A site made of β-strands and neighboring loops, with nonpolar side chains set among charged and polar ones, poses a mixed chemical problem: a binder has to cover the greasy surface without leaving polar groups cut off from water or a partner. The target here is a bacterial YcnI-like domain-containing protein, and the binder is a helical minibinder of 70 residues.

Target sequence: MIRTFARATLAATTLFALAAPAFAHATLEVQEAAIGSGFKAVLRVPHGCGTEATHTVRIQIPEGFFSVKPMPKAGWDLETVTGPYQNTYLNHGTEVAEGVKEIVWSNGNLPNEWYDEFVFRGTFADTLEPGKFYFPAIQECANGEEAWIDTDETGDMPAPSLTLVPAASGAGH

Starting binder: SPPTKEEYKLDIYRRFFENAIQRGDFKLGQTFFKTIMAQFADHDDPVVRAKAARVRVAFEAAKAEHERRQ

This is the structural model for those sequences.
């Protein structure tokens, strides 16, 4: 019977599994919404551009999310780009044919080491189909940008998104 | 027919470009224009190339307007 074993000291190499991609992405806080519902969108911004602070956040509002109102943010300027929608929507029987197409918070200072949130609300049209719904976003820093615009699931810079689901039975009362 | 992934990406940049021009922010519009040209002007898909060419036309108009205001 062999009772003597060679001591092979293997250094543990399991020190680091970097999950940086999940920490790197700008994402929505709530990632599911009912078609036809009012929705508060919260964009989570976990870092700057490389090591640089974020001074501007832009959010593109796609067709089908209407009657949009951004939340003012202390220390930031706020403006919107408005114009006609492709469709006319109904909000409690009132026709809505134009509104916000882009939101811009600017002249801020969000250091790379800090977390912050950018908030807006609107309504999902009842004519939308179930599936992914994207809010393309851009962070601008002094010497660069982070463009969260990929809408395929293999992209390195995915647009903030949620899953639209059918309204629950009777939810449209 | 639904747009390809490349067409959709171009359309996202085009909308950012158009919004910048609408605001009168020519410098930002120029930045988006340069990104669009770099990624799409010589794309293999002729539909993508045609869309990028239309953005070039819109940019040249915006540039002429910006220069008149200088």
């Amino acid at each position: 019977m062999i009772r003597t074993f060679a001591r092979a000291t293997l250094a543990a190499t399991t020190l680091f599994a970097l999950a940086a991609p999940a920490f790197a992405h700008a994402t929505l806080e709530v990632q599911e919404a009912a078609i036809g519902s009012g929705f508060k969108a919260v964009l989570r911004v976990p870092h700057g551009c490389g090591t640089e602070a974020t001074h501007t956040v832009r959010i593109q509002i796609p067709e089908g999310f209407f009657s949009v109102k951004p939340m003012p943010k202390a220390g930031w300027d706020l403006e919107t780009v408005t114009g006609p929608y492709q469709n006319t929507y109904l909000n409690h029987g009132t026709e809505v044919a134009e509104g916000v197409k882009e939101i811009v918070w600017s002249n801020g200072n969000l250091p790379n080491e800090w977390y912050d949130e950018f908030v807006f609300r609107g309504t999902f049209a009842d004519t939308l189909e179930p599936g992914k719904f994207y809010f393309p976003a851009i962070q601008e820093c002094a010497n660069g940008e982070e463009a969260w615009i990929d809408t395929d699931e293999t992209g390195d810079m995915p647009a903030p998104s949620l899953t639209l689901v059918p309204a629950a039975s009777g939810a449209g009362h | 027919s639904p747009p390809t992934k490349e067409e959709y990406k171009l359309d996202i940049y085009r909308r950012f470009f158009e919004n910048a021009i609408q605001r009168g922010d020519f410098k930002l519009g120029q930045t988006f224009f340069k990104t669009i040209m770099a990624q799409f002007a010589d794309h293999d898909d002729p539909v993508v190339r045609a869309k990028a060419a239309r953005v070039r036309v819109a940019f040249e108009a915006a540039k002429a307007e910006h220069e008149r205001r200088q």

All structures and binding effects described here are computed, and however plausible, none has been measured.

At the start, the binder's first helix supplies most of the interface. Its I12, Y13 and F16 lie against a patch formed by the target's P136, I138 and I149, while its N19, Q22 and R23 reach the strand carrying the target's V81. The second helix adds L28 and F32. Every swap is in the binder, and each trial is compared with the parent sequence, meaning the best design so far.

Trial 1, K5→R + Y13→F, scores below the parent sequence. K5 only grazes the target's D152, and Y13 rests on its I149. The swaps preserve charge and aromatic character, yet the variant cannot be placed reliably on the target, so the contacts leave the loss unexplained.

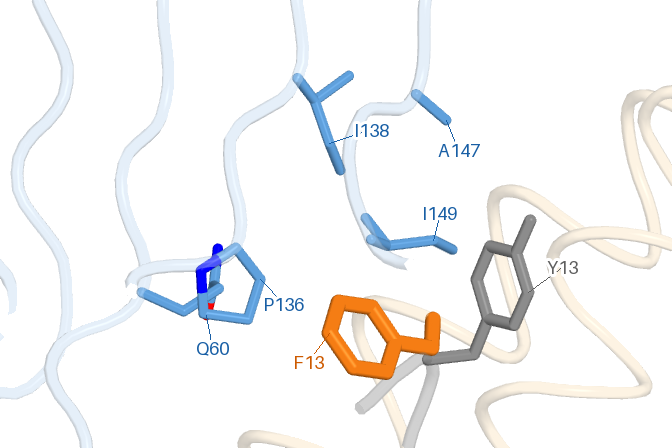
Y13→F near the target's I149, with the old side chain in gray, the new one in orange and target residues in blue. Here and below, any dashes link polar atoms that lie close in one sampled model; the text goes by what most predictions agree on, which may be fewer bonds.

Trial 2, F16→M + F32→Y, ranks far lower. F16 spans the target's Q60, E102, P136 and I138, and F32 also leans on I138. The variant has no dependable pose. A flexible methionine may cover that surface less well than a flat ring, but the two swaps cannot be separated.

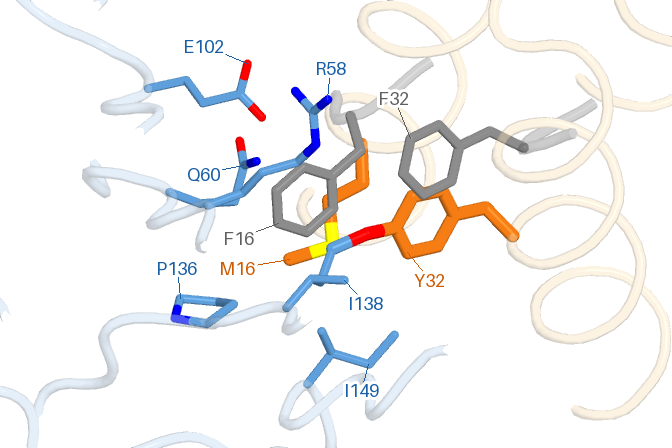
F16→M + F32→Y beside the target's Q60, E102, P136 and I138.

With L28→W + F32→W in trial 3, predicted affinity decreases sharply. The original second-helix residues sit against the target's R58 and I138, respectively. Two indole rings may be too bulky here, though no trustworthy complex is available to confirm it.

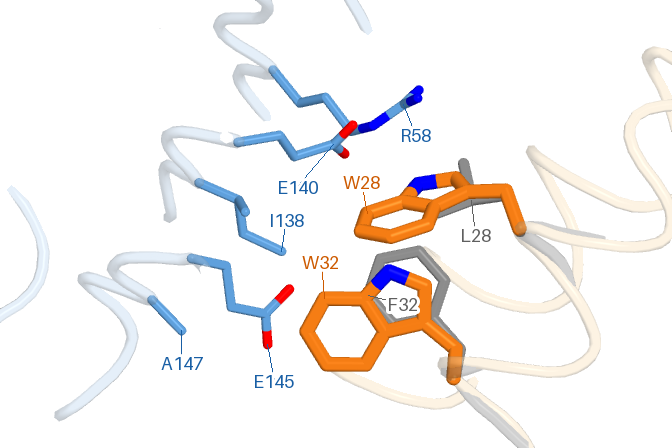
L28→W + F32→W, overlaid on the parent's pose, near the target's R58, I138 and E140.

Trial 4, N19→R + T35→A, is strongly disfavored by the calculation. N19 touches the target's V81 and hydrogen bonds to its E102, whereas T35 has no lasting contact. Arginine might seem a natural partner for glutamate, but the binding mode becomes uncertain, perhaps because a long side chain cannot stand in for a short amide.

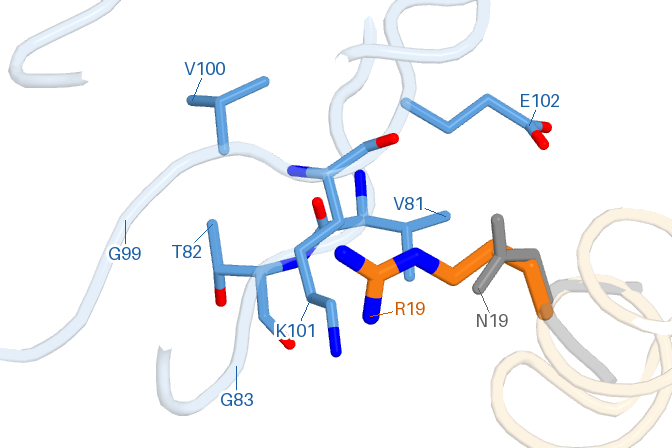
N19→R, overlaid on the parent's pose, near the target's V81, T82 and E102.

In trial 5, N19→D comes out behind in the prediction. Aspartate keeps roughly the same shape but puts a negative charge where an amide hydrogen bonded to the target's E102. Repulsion is a reasonable inference, although the new contacts are unresolved.

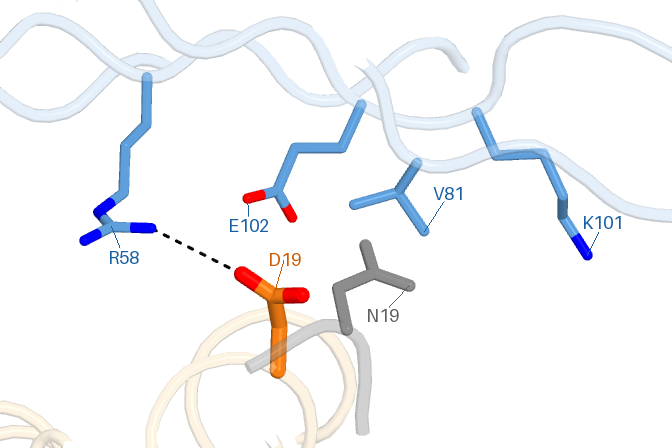
N19→D beside the target's V81 and E102.

Trial 6, K9→W + F16→D, scores far below the parent sequence. It removes the lysine that forms a salt bridge with the target's D150 and puts a carboxylate where a ring covered its P136 and I138. Either could be costly, and no convincing pose emerges.

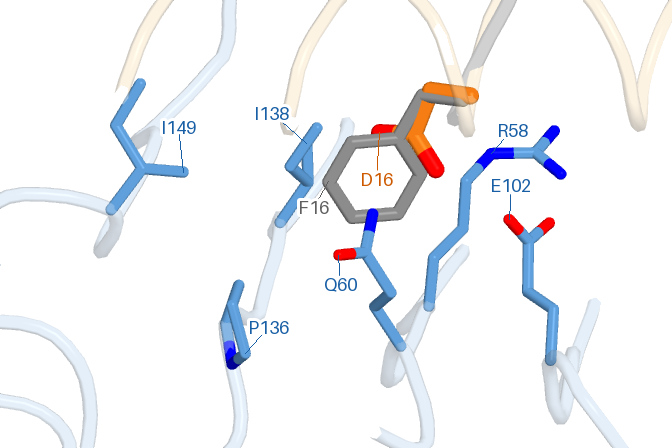
F16→D, overlaid on the parent's pose, among the target's Q60, E102, P136 and I138.

Y13→F + F32→A, in trial 7, ranks much lower, again without a settled complex. Position 13 loses its hydroxyl near the target's I149, and alanine is probably too short to reach its I138. Y13→F also appeared in an earlier losing pair, so the alanine cannot take all the blame.

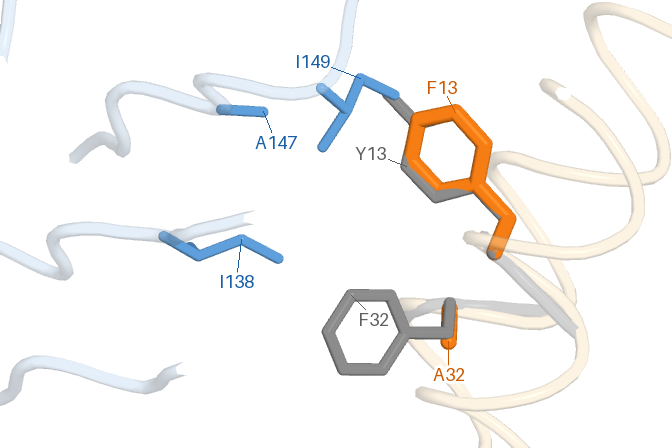
Y13→F + F32→A, overlaid on the parent's pose, near the target's I138, A147 and I149.

With Y8→R + L28→F in trial 8, predicted affinity increases sharply. Y8 lay against the target's T151, and R8 hydrogen bonds to it. F28 keeps leucine's contact with the target's R58 and extends to its E140, plausibly because a broad ring covers more of these side chains' carbon stems. The binder's K5 also gains a salt bridge with the target's D152. The credit belongs to the pair, and both swaps enter the parent sequence.

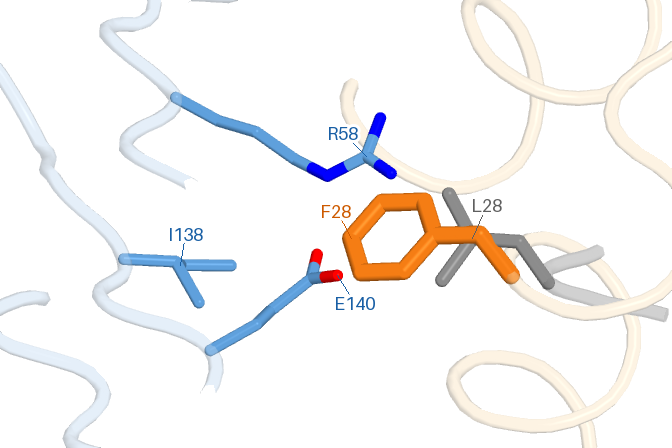
L28→F beside the target's R58, I138 and E140.

Trial 9, F16→N, comes out far behind in the prediction. In this parent the ring touches the target's R58 as well as its earlier partners. A small polar amide presumably cannot supply that much packing, and the variant's position on the target is left in doubt.

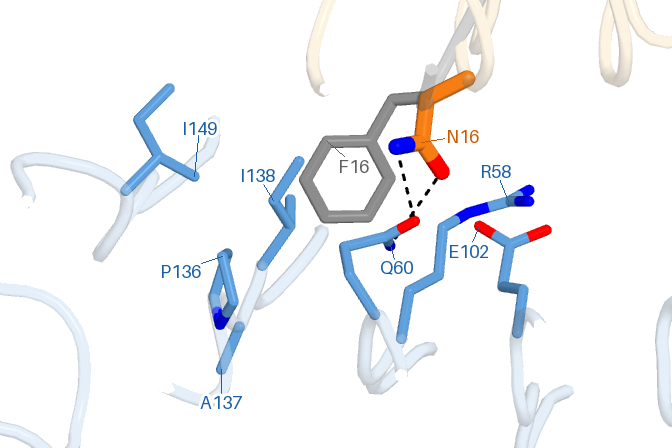
F16→N among the target's R58, Q60, E102, P136 and I138.

Trial 10, R8→E, is favored by the calculation and carried forward. The hydrogen bond to the target's T151 fades to a light touch, and the binder's K5 loses its salt bridge, while its F28 gains contact with the target's I138. That extra packing may help, but the contacts do not clearly explain why an acid is preferred beside an acidic loop.

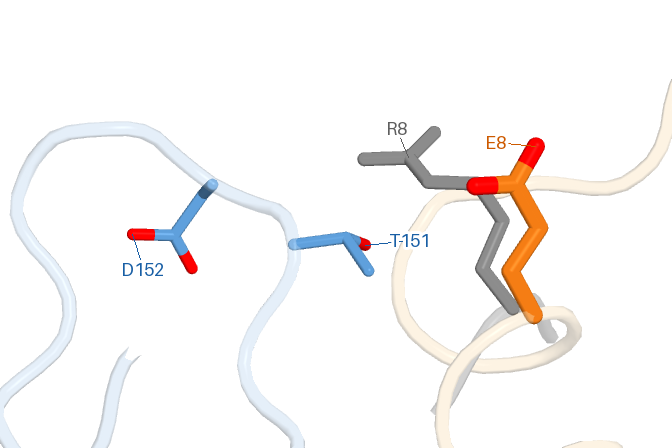
R8→E beside the target's T151 and D152.

In trial 11, F16→V scores far below the parent sequence. The ring's contacts by now include the target's A137, whereas the valine variant has no credible pose. Valine is nonpolar but short and branched, which suggests that hydrophobicity without reach is insufficient here.

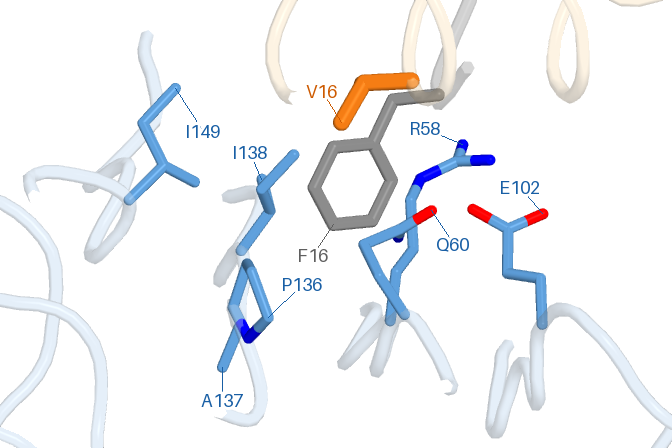
F16→V among the target's Q60, P136, A137 and I138.

Trial 12, F32→L, ranks higher and becomes the parent sequence. Phenylalanine sat against the target's I138, which leucine only brushes. The binder's K5 gains a hydrogen bond to the backbone of the target's T151, and the binder's T35 loses one to the target's E145. A smaller side chain may let the helices settle better, though the local contact does not account for the gain.

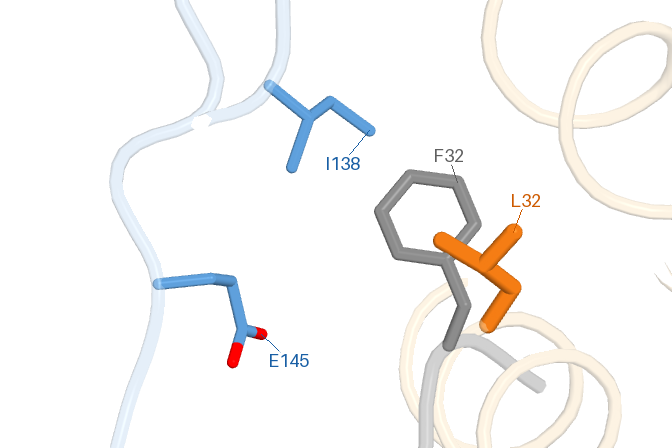
F32→L near the target's I138 and E145.

F16→Y, in trial 13, is heavily disfavored by the calculation. The only addition is a hydroxyl, yet the binder no longer finds a well-defined position. The likely reading is that the space between the target's Q60 and its P136 to I138 stretch offers neither room nor a partner for a polar tip.

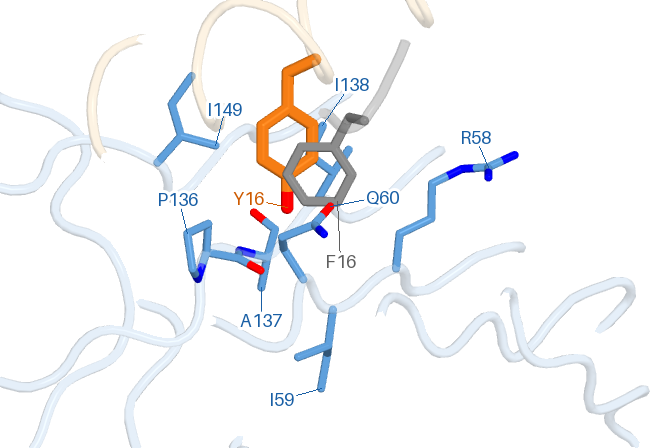
F16→Y among the target's I59, Q60, P136, A137 and I138.

Trial 14, R15→L + F28→V, ranks lower. L15 still touches the target's Q60 but lacks arginine's hydrogen bond to it, and V28 keeps the target's R58 while losing its I138 and E140. The binder's R23 trades contact with the target's V104 for a salt bridge with its E102. Either the missing hydrogen bond or the thinner packing could explain the decline.

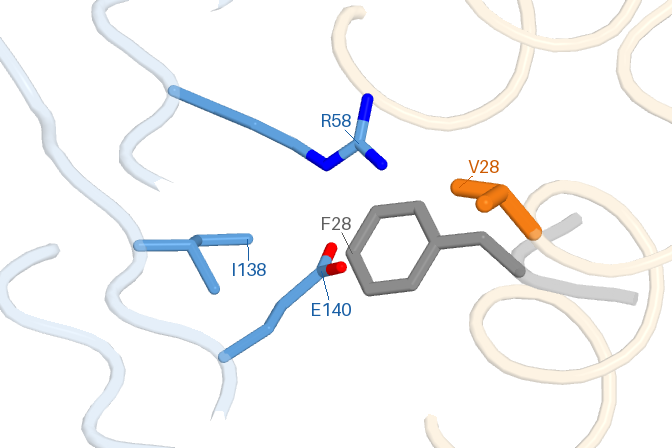
F28→V beside the target's R58, I138 and E140.

For trial 15, F16→W + Q22→L, predicted affinity decreases greatly. Tryptophan retains most of the ring's contacts, losing the target's R58 and adding its I149, while L22 gives up a hydrogen bond to the backbone of the target's T82. The binder's N19 and R23 also lose packing against the target's E102 and V104, respectively. The larger ring may displace that end of the helix, but neither swap is isolated.

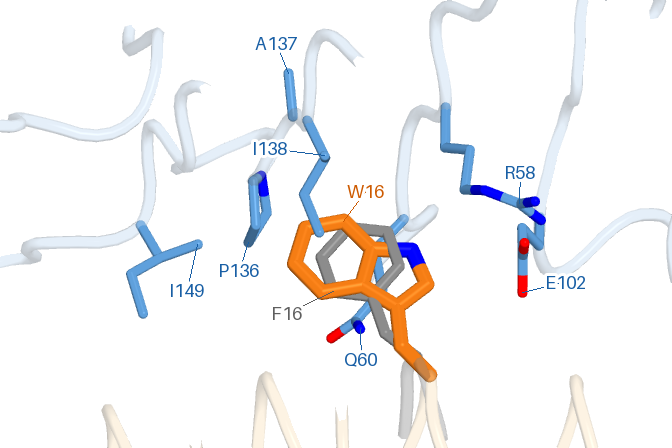
F16→W among the target's R58, Q60, P136, I138 and I149.

Trial 16, R23→L + T35→K, comes out ahead in the prediction, and both swaps are kept. R23 formed a salt bridge with the target's E79 but also sat near its positively charged R58. Leucine avoids that repulsion and lies against the target's E79 and V81. Where T35 merely skimmed the target's E145, K35 rests along it and forms a salt bridge. Together these changes apparently outweigh the loss of the hydrogen bond from the binder's Q22 and a close approach of its D25 to the target's like-charged E140.

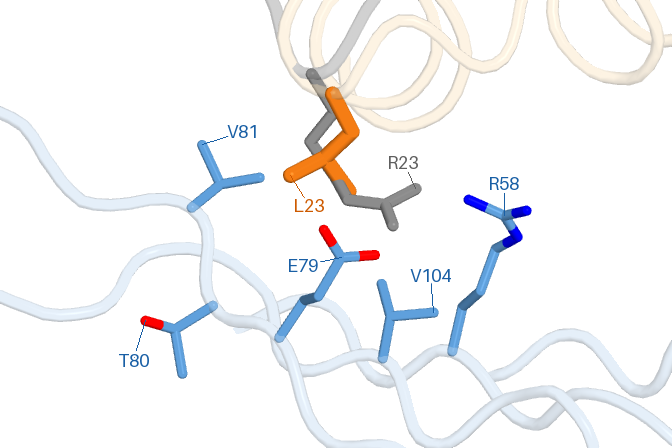
R23→L beside the target's R58, E79, V81 and V104.

Trial 17, R15→M + F16→L, scores far below the parent sequence. R15 lay against the target's Q60, while M15 only grazes Q60 and E102. Of the ring's many target partners, L16 retains just I138. That shrunken footprint fits the other results at position 16, although methionine may contribute too.

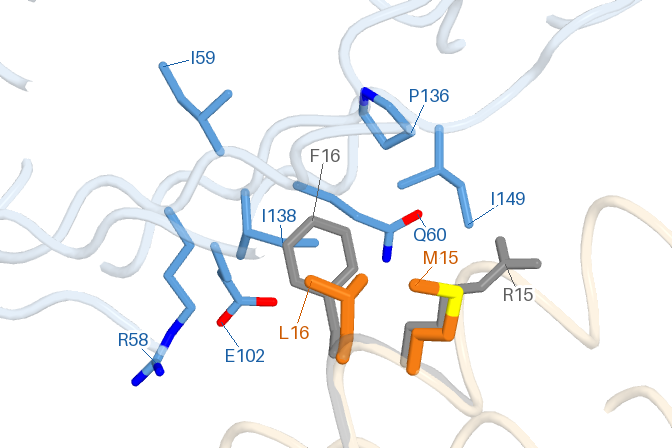
R15→M + F16→L near the target's Q60, E102, P136 and I138.

The best design of the series is the one from trial 16, which ranks far higher than the start and has a confidently predicted interface. It differs from the start by Y8→E + R23→L + L28→F + F32→L + T35→K.

Final binder: SPPTKEEEKLDIYRRFFENAIQLGDFKFGQTLFKKIMAQFADHDDPVVRAKAARVRVAFEAAKAEHERRQ

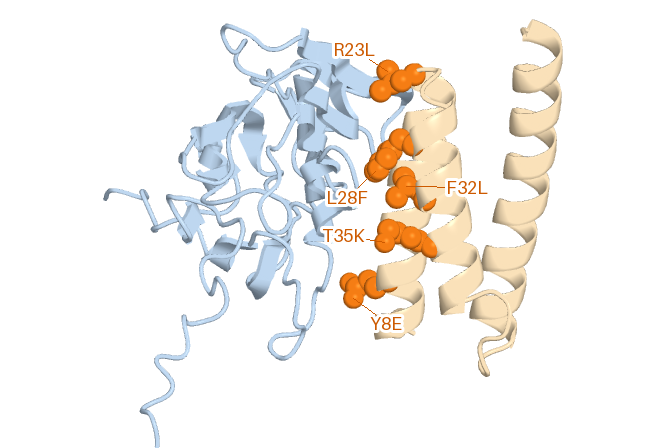
The whole final complex, with the target in pale blue, the binder in pale orange and side chains that differ from the start as orange spheres.

What the predictions favor most is phenylalanine at binder position 16, lying across the target's R58, Q60, E102 and P136 to I138. Every variant that replaces it falls far behind, including the single swaps to asparagine, valine and tyrosine. Beside it, the binder's I12 and Y13 cover the target's I149, and a neutral amide at position 19 hydrogen bonds to the target's E102.

Around that core, the favored design has an aromatic ring at binder position 28, leucines at 23 and 32, and lysines at 9 and 35 facing the target's D150 and E145. Among these, only position 32 is tested on its own. Glutamate is preferred to arginine at position 8, for unclear reasons. The predictions argue against an acid at 19 and, on the weaker evidence of paired swaps, against shrinking 28 to valine, cutting 32 to alanine or putting tryptophan at both.